The binder covers a patch of strands and loops on the B30.2/SPRY domain of human tripartite motif-containing protein 5 (TRIM5), where hydrophobic side chains lie among serines and exposed backbone groups. It is a 63-residue minibinder that lays two helices across this surface.

Target sequence: LKGMLEVFRELTDVRRYWVDVTVAPNNISCAVISEDKRQVSSPKPQIIYGARGTRYQTFVNFNYCTGILGSQSITSGKHYWEVDVSKKTAWILGVCAGFQPDAMCNIEKNENYQPKYGYWVIGLEEGVKCSAFQDSSFHTPSVPFIVPLSVIICPDRVGVFLDYEACTVSFFNITNHGFLIYKFSHCSFSQPVFPYLNPRKCGVPMTLCSPSS

Starting binder sequence: MRKLSKKELKILRAQLKDIRKANRLYQDALQKASPEDAEQIQDIIAILERQSALSVFILEEQQ

Here is the predicted structure of the unmutated complex.
């Protein structure tokens, strides 16, 4: 009970830094962006036919791995935003240091969403598998880069808090009383960072929420 | 907290199992970690232990 009161105060405190984030289009990602630049979705899978006329669905023709950046370039201070992921079975979101095309040589694998590649993100897959994407190695010994998380209740809405000077990125399950989902600490922000959204191979959009009036 | 469905409870139990496995991996890694890695690993362990404790509390509350 006492821990829950502290969670409410923490969320109230970070919500003071709520910024009205929108996404910026780019020519690398397949992401589809709404007119108000708040909704991000993926194109539908392409239907292709094999040599014998066998019908297949494929995501190969679209870059579902790159995702999209927020328009705000962050170099200092505290910034907070919320993302609605209601009904999505797959998504990735958080903070990114910008796209490094030569570092994204294997776009079909999740292993490129690590802090060493400029990503501080969590994600959902298969509707139930929530994970943080952490560095695969702390020099030695090796640990898996996928950190499984319990969100208790899969979030419909996730809060993201960036503290540039404290070198942290925190994630809150707004759907479940604002409980902390995960926190990256000791982040190396050697360059500007951006909000990051990736709607993955899921037809439901994800939405940057406007601050409450 | 609302009453969780049977499906939701099954998911929570599976998540708890995965978190405990990950916690063991990070505990092993901590014992072999360099000083520069140890603090980050300890922070991850603290998160996993908090999530384990909360998950157990919720499961017991649902009984």
């Amino acid at each position: 009970l006492k821990g829950m009161l502290e969670v409410f105060r923490e969320l109230t405190d970070v919500r003071r830094y709520w910024v009205d984030v929108t996404v910026a289009p780019n020519n690398i990602s397949c992401a589809v962006i709404s007119e108000d630049k708040r909704q991000v979705s993926s194109p539908k899978p392409q239907i292709i036919y094999g040599a014998r006329g066998t019908r297949y669905q494929t995501f190969v023709n679209f870059n579902y791995c790159t995702g999209i950046l927020g328009s705000q370039s962050i170099t200092s201070g505290k910034h907070y935003w919320e993302v609605d992921v209601s009904k999505k079975t797959a998504w990735i979101l958080g903070v990114c240091a910008g796209f490094q095309p030569d570092a994204m040589c294997n776009i079909e694998k999740n292993e490129n969403y690590q802090p060493k590649y400029g990503y501080w993100v969590i994600g959902l897959e298969e509707g139930v598998k929530c994970s943080a994407f952490q560095d695969s190695s702390f020099h030695t010994p090796s640990v898996p880069f996928i950190v499984p998380l319990s969100v208790i209740i899969c979030p419909d809405r996730v809060g993201v808090f960036l503290d540039y000077e404290a070198c942290t990125v925190s994630f809150f399950n707004i759907t479940n009383h604002g409980f902390l989902i995960y926190k990256f600490s000791h982040c190396s922000f050697s360059q500007p960072v951006f909000p990051y959204l990736n709607p993955r191979k899921c037809g439901v959009p994800m939405t940057l929420c406007s601050p409450s009036s | 907290m609302r009453k969780l469905s049977k499906k939701e409870l099954k998911i929570l139990r599976a998540q708890l199992k995965d978190i405990r496995k990950a916690n063991r991996l990070y505990q092993d890694a901590l014992q072999k970690a360099s000083p520069e890695d140890a603090e980050q690993i300890q922070d991850i362990i603290a998160i996993l232990e908090r999530q384990s404790a909360l998950s157990v509390f919720i499961l017991e509350e649902q009984q």

Every structure and binding outcome here is computed rather than measured. Each variant edits the binder and is compared with the baseline, the best design so far.

In helix 1, Gln15 hydrogen-bonds to target Ser150 and the backbone of Val128. What does Gln15Arg do?

Result: Predicted binding is about the same, so the edit is dropped. Arginine contacts target Lys129 and Pro148 and bonds to the backbone of Cys130 and Leu149, apparently an even trade.

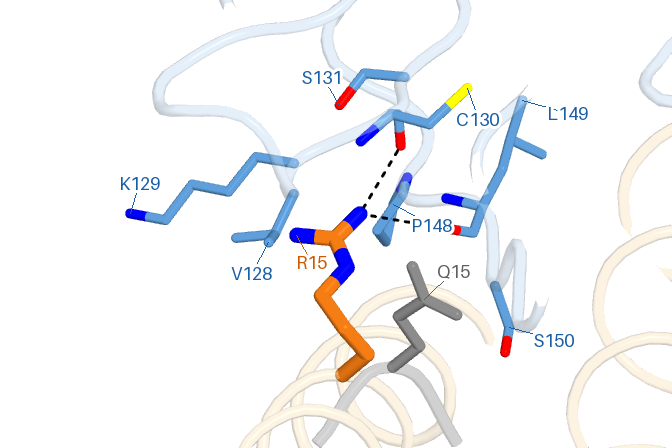
Gln15Arg, with the old side chain in gray, the new one in orange, and target residues including Lys129, Cys130 and Ser150 in blue. Here and below, any dashes link polar atoms that lie close in one sampled model; some don't hold up in repeat predictions, and the text doesn't count them.

Asp37, in helix 2, touches target Phe138 and bonds to the backbone of His139. How does the longer acid of Asp37Glu fare?

Result: It scores level with the baseline, and Asp37 stays. Glutamate adds hydrogen bonds to target Thr140, but on a loop these may be worth little more than bonds to water.

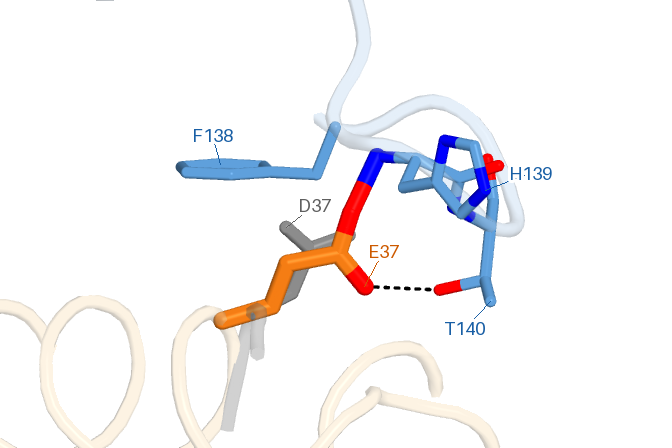
Asp37Glu beside target Phe138, His139 and Thr140.

What about Leu25Gln, Gln51His and Leu54Tyr together? Leu25, in helix 1, rests on target Pro144. In helix 2, Gln51 touches target Leu149 and bonds to the backbone of Ser150 and Ile181, while Leu54 meets target Ile152 and Phe179.

Result: Predicted binding is stronger, and all three edits enter the baseline. His51 keeps both backbone bonds and extends its packing to target Ser150, Phe179 and Ile181. Tyr54 adds a hydrogen bond to target Asn176, and Gln25 still meets the proline. The two rings plausibly fill the surface better while satisfying polar groups, though no single edit can be credited.

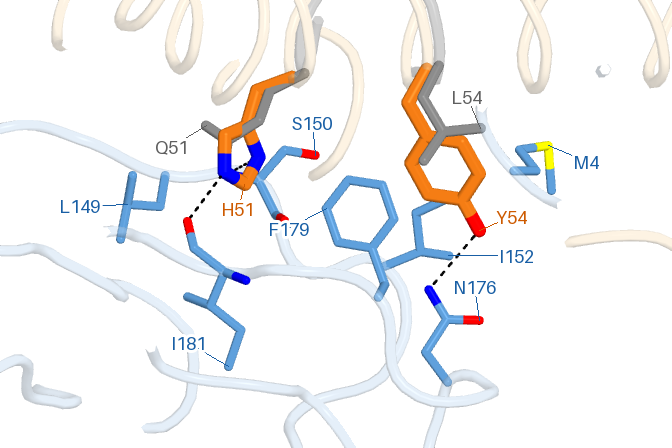
Gln51His and Leu54Tyr among target Leu149, Ser150, Ile152, Asn176, Phe179 and Ile181.

Tyr26, in helix 1, covers target Val143, Pro144 and Val147 and bonds to the proline's backbone. Gln40, in helix 2, touches target Phe138 and His186, and His51 bridges target Ser150 and Ile181. What follows from Tyr26Phe, Gln40Glu and His51Gln?

Result: Predicted affinity decreases, and the baseline stands. Glu40 keeps the same neighbors, but Phe26 lacks the backbone bond and Gln51 packs only against target Leu149. Either loss could contribute, as could the new charge.

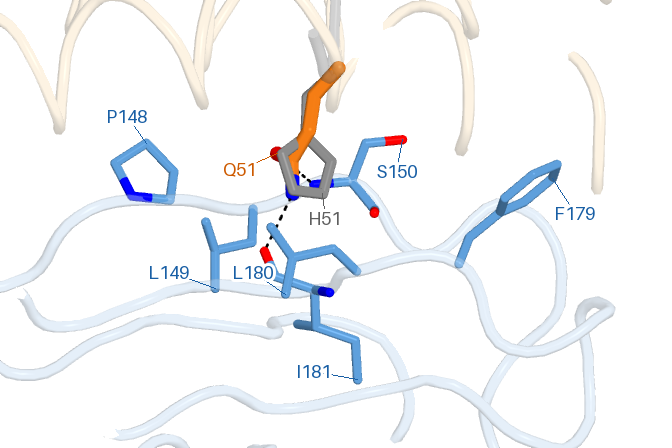
His51Gln with target Leu149, Ser150, Phe179 and Ile181.

What if His51Gln comes with Ala29Asn and Asp37Val instead? Ala29, in helix 1, only grazes target Thr140 and Val143, while Asp37 contacts target Phe138 and bonds to His139.

Result: This variant is also predicted to bind worse and is set aside. Asn29 gains bonds to target His139 and Thr140, Val37 loses the aspartate's bond, and Gln51 again packs less broadly. The shared loss of histidine is a likely cause, although neither variant isolates it.

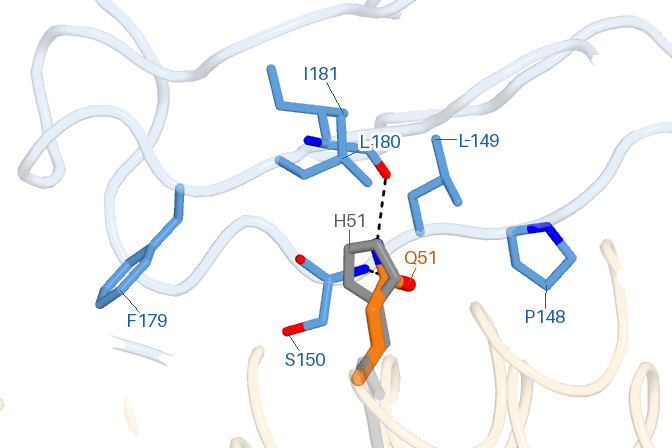
His51Gln near target Pro148 to Ser150 and Phe179 to Ile181.

In the current baseline, Gln15 bonds to target Ser150 and the backbone of Val151, and Asp18, a helical turn away, leans on target Pro148. How do Gln15Arg and Asp18Glu work as a pair?

Result: The predicted effect is slightly positive, and both are kept. Arg15 makes the contacts it made before plus a bond to target Ser131, while Glu18 stays on the proline. Arginine alone was neutral in the starting design, so glutamate may help position it, but the rest of the binder has changed too.

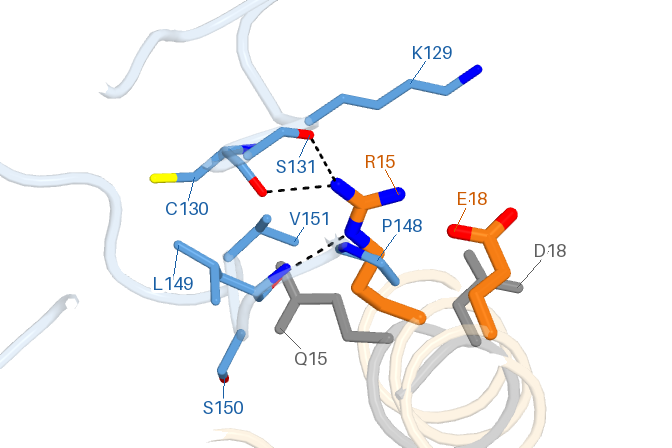
Gln15Arg and Asp18Glu with target Lys129, Cys130, Ser131 and Pro148.

Also in helix 1, Leu12 touches target Ile152, and Asn23 has no consistent target partner. What happens with Leu12Ala and Asn23Ala?

Result: Predicted affinity hardly moves, and neither edit is kept. Ala12 still reaches target Ile152, suggesting that leucine's bulk is dispensable.

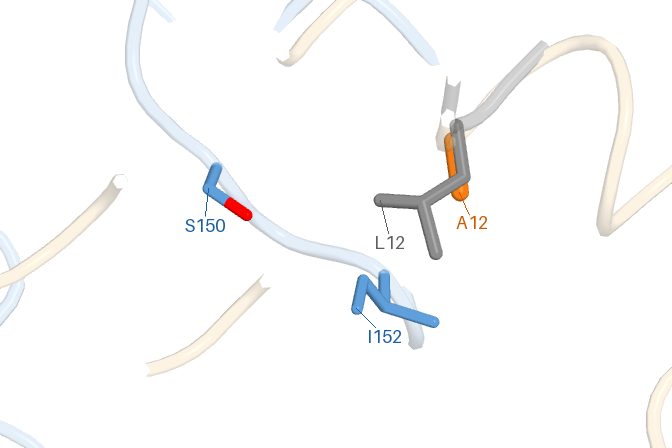
Leu12Ala beside target Ser150 and Ile152.

And Leu12Asn, which swaps the leucine against target Ile152 for a polar side chain?

Result: It scores slightly above the baseline and is carried forward. Asn12 retains the contact, and binder Met1 now touches target Ile153. The contacts offer no clear explanation for the small gain.

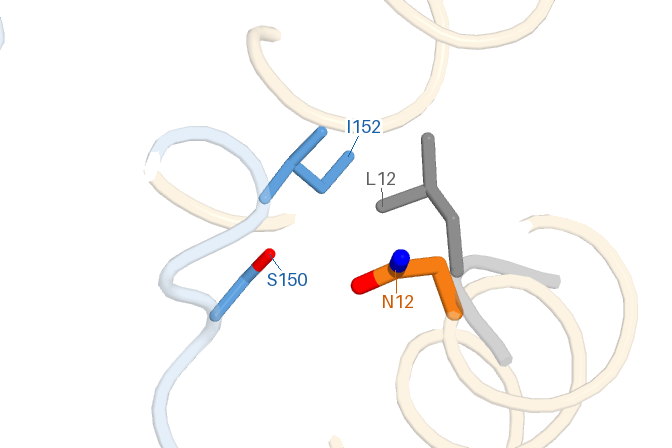
Leu12Asn beside target Ser150 and Ile152.

Tyr26 spans target Val143, Pro144 and Val147, and Leu48 reaches that last valine from helix 2. What comes of redistributing their bulk with Tyr26Ser and Leu48Trp?

Result: Predicted binding is essentially unchanged, so the baseline remains. The binder shifts on the target, and Ser26 makes almost no contact. Trp48 lies against target Phe145, Val147 and Pro148 and bonds to the proline's backbone, perhaps making up for the missing tyrosine.

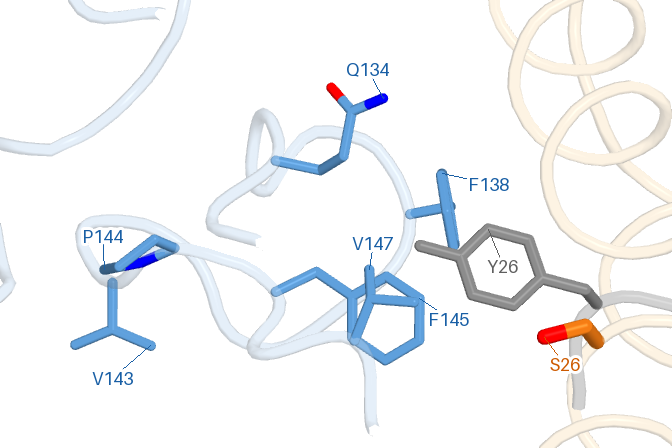
Tyr26Ser with target Val143, Pro144, Phe145 and Val147.

Arg15 lies along target Lys129 and Pro148, bonding to Ser131 and the backbone of Cys130 and Leu149. What is the effect of Arg15Phe?

Result: Predicted binding is far weaker, and the edit is rejected. The ring makes none of those bonds and settles on target Ser150, Val151 and Ile152, while binder Ile11 and Ile19 lose touch with target Val128 and Pro148, respectively. A rigid, bulky ring may disturb how helix 1 sits.

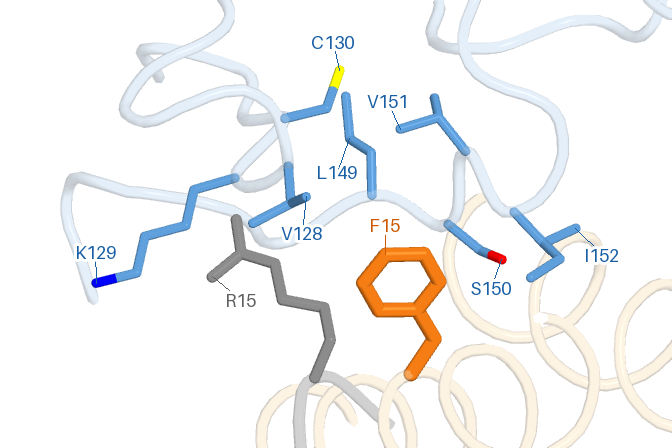
Arg15Phe among target Val128 to Cys130 and Leu149 to Ile152.

In helix 2, Arg50 rests against target Phe179. Does removing its charge with Arg50Met matter?

Result: The predicted effect is neutral, and Arg50 stays. Methionine contacts target Leu180 instead, so the charge seems unnecessary.

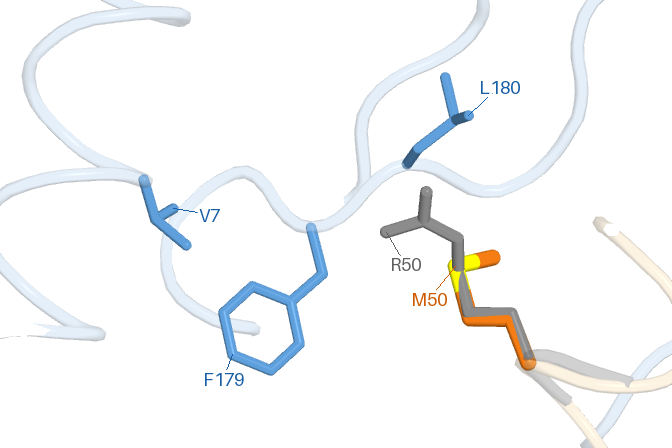
Arg50Met near target Val7, Phe179 and Leu180.

Ile11 in helix 1 touches target Val128, while Leu48 and Arg50 touch target Val147 and Phe179. How does the combination of Ile11Gly, Leu48Trp and Arg50Met fare?

Result: It scores far below the baseline and is discarded. The binder cannot be placed reliably, leaving its contacts unknown. Glycine is a suspect, since it removes a hydrophobic side chain and tends to destabilize helices. However, Trp48 was tolerated only alongside Ser26 and might crowd the binder's Tyr26 here.

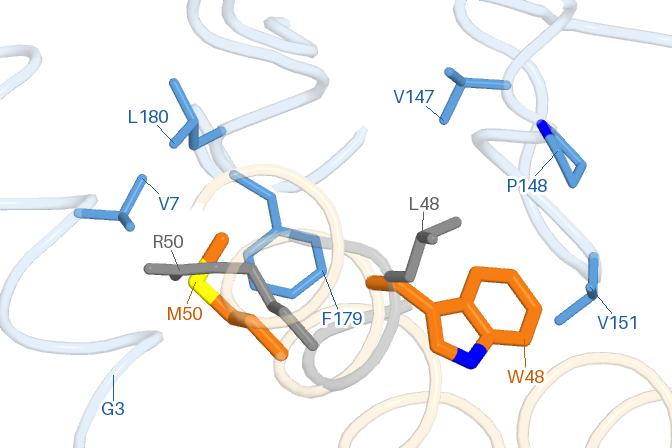
Arg50Met and Leu48Trp with target Val147, Pro148, Phe179 and Leu180.

What does Arg15Ile do, in place of the arginine that bonds to target Cys130, Ser131 and Leu149?

Result: The variant is predicted to bind about as well as the baseline, which keeps Arg15. Isoleucine merely brushes target Val128, Leu149 and Ser150. This suggests that arginine's bonds bring little net benefit, and that phenylalanine's penalty comes from its size or shape.

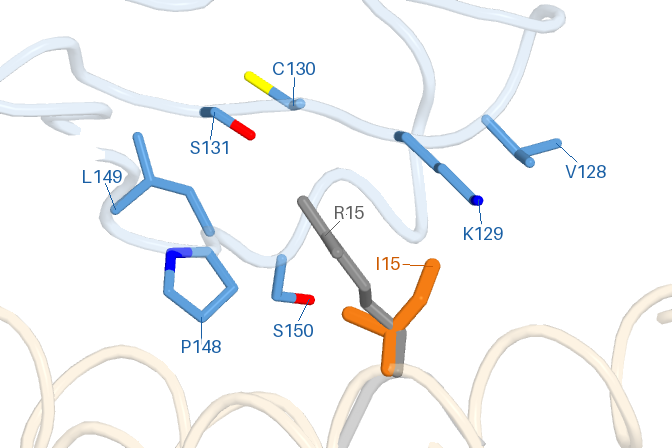
Arg15Ile between target Val128 to Ser131 and Pro148 to Ser150.

Ile19, in helix 1, sits over target Pro148, Leu149 and Ser150. What about the polar substitution Ile19Asn?

Result: Predicted affinity holds steady, and the edit is not adopted. Asn19 touches only target Ser150 and binder Arg15 loses some bonds, while binder Ser55 gains one to the backbone of target Ser150. These changes may partly offset each other.

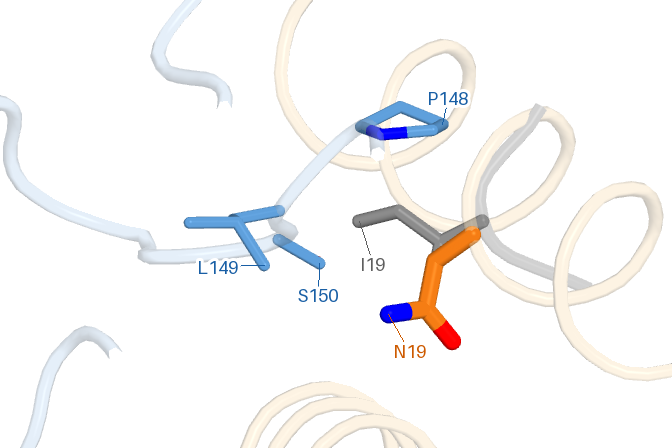
Ile19Asn over target Pro148, Leu149 and Ser150.

His51 nestles among target Leu149, Ser150, Phe179 and Ile181, and Ile58, further along helix 2, meets target Ile152. Where do His51Asn and Ile58Met lead?

Result: Predicted binding is weaker, so both are dropped. Met58 preserves its contact, but Asn51 loses the backbone bonds and scarcely reaches the target. Asparagine is probably too short, though the paired edit leaves some doubt.

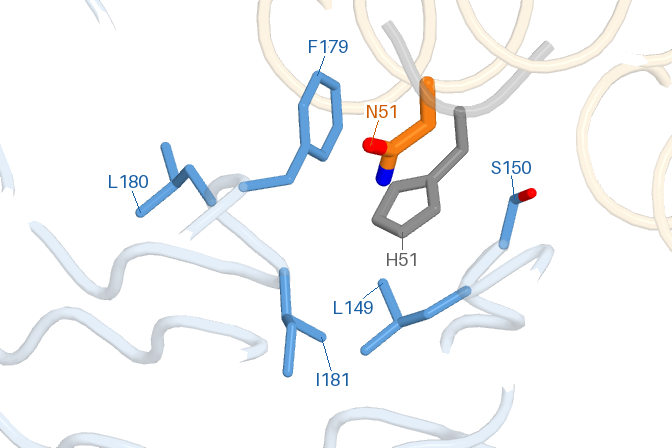
His51Asn with target Leu149, Ser150 and Phe179 to Ile181.

The best design carries Leu12Asn, Gln15Arg, Asp18Glu, Leu25Gln, Gln51His and Leu54Tyr. It is predicted to bind far better than the start, with a confidently modeled interface.

Final binder sequence: MRKLSKKELKINRARLKEIRKANRQYQDALQKASPEDAEQIQDIIAILERHSAYSVFILEEQQ

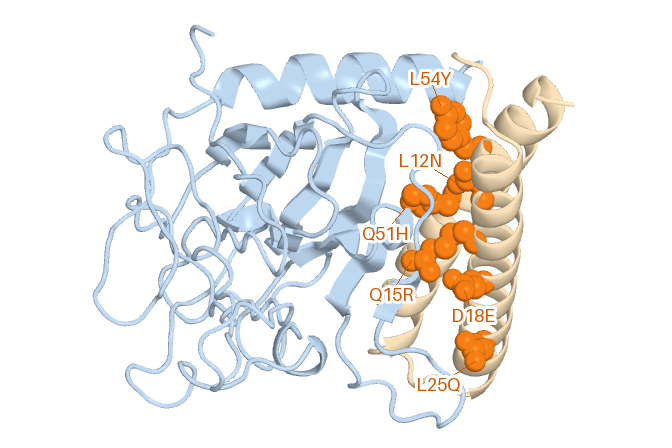
The whole final complex, with the target in pale blue, the binder in pale orange and side chains that differ from the start as orange spheres.

The predictions favor a binder that combines close packing with hydrogen bonds in the region between target Leu149 and Ser150 on one side and Phe179 and Ile181 on the other. Histidine at binder position 51 does both, and every variant without it, once it is in the baseline, scores lower, though always with other edits present. Tyrosine at 54 plausibly helps by covering target Phe179 and bonding to Asn176. Around them, binder Ile11, Tyr26, Ile47, Leu48 and Ile58 supply hydrophobic contact.

Elsewhere on the binder, the predictions slightly favor asparagine at 12 and arginine at 15 paired with glutamate at 18, and they tolerate the single edits tried at 19, 37 and 50. They argue against phenylalanine at 15, against glutamine or asparagine at 51, and against combining glycine at 11 with tryptophan at 48 and methionine at 50. Extra hydrogen bonds alone do not reliably raise predicted affinity on this surface.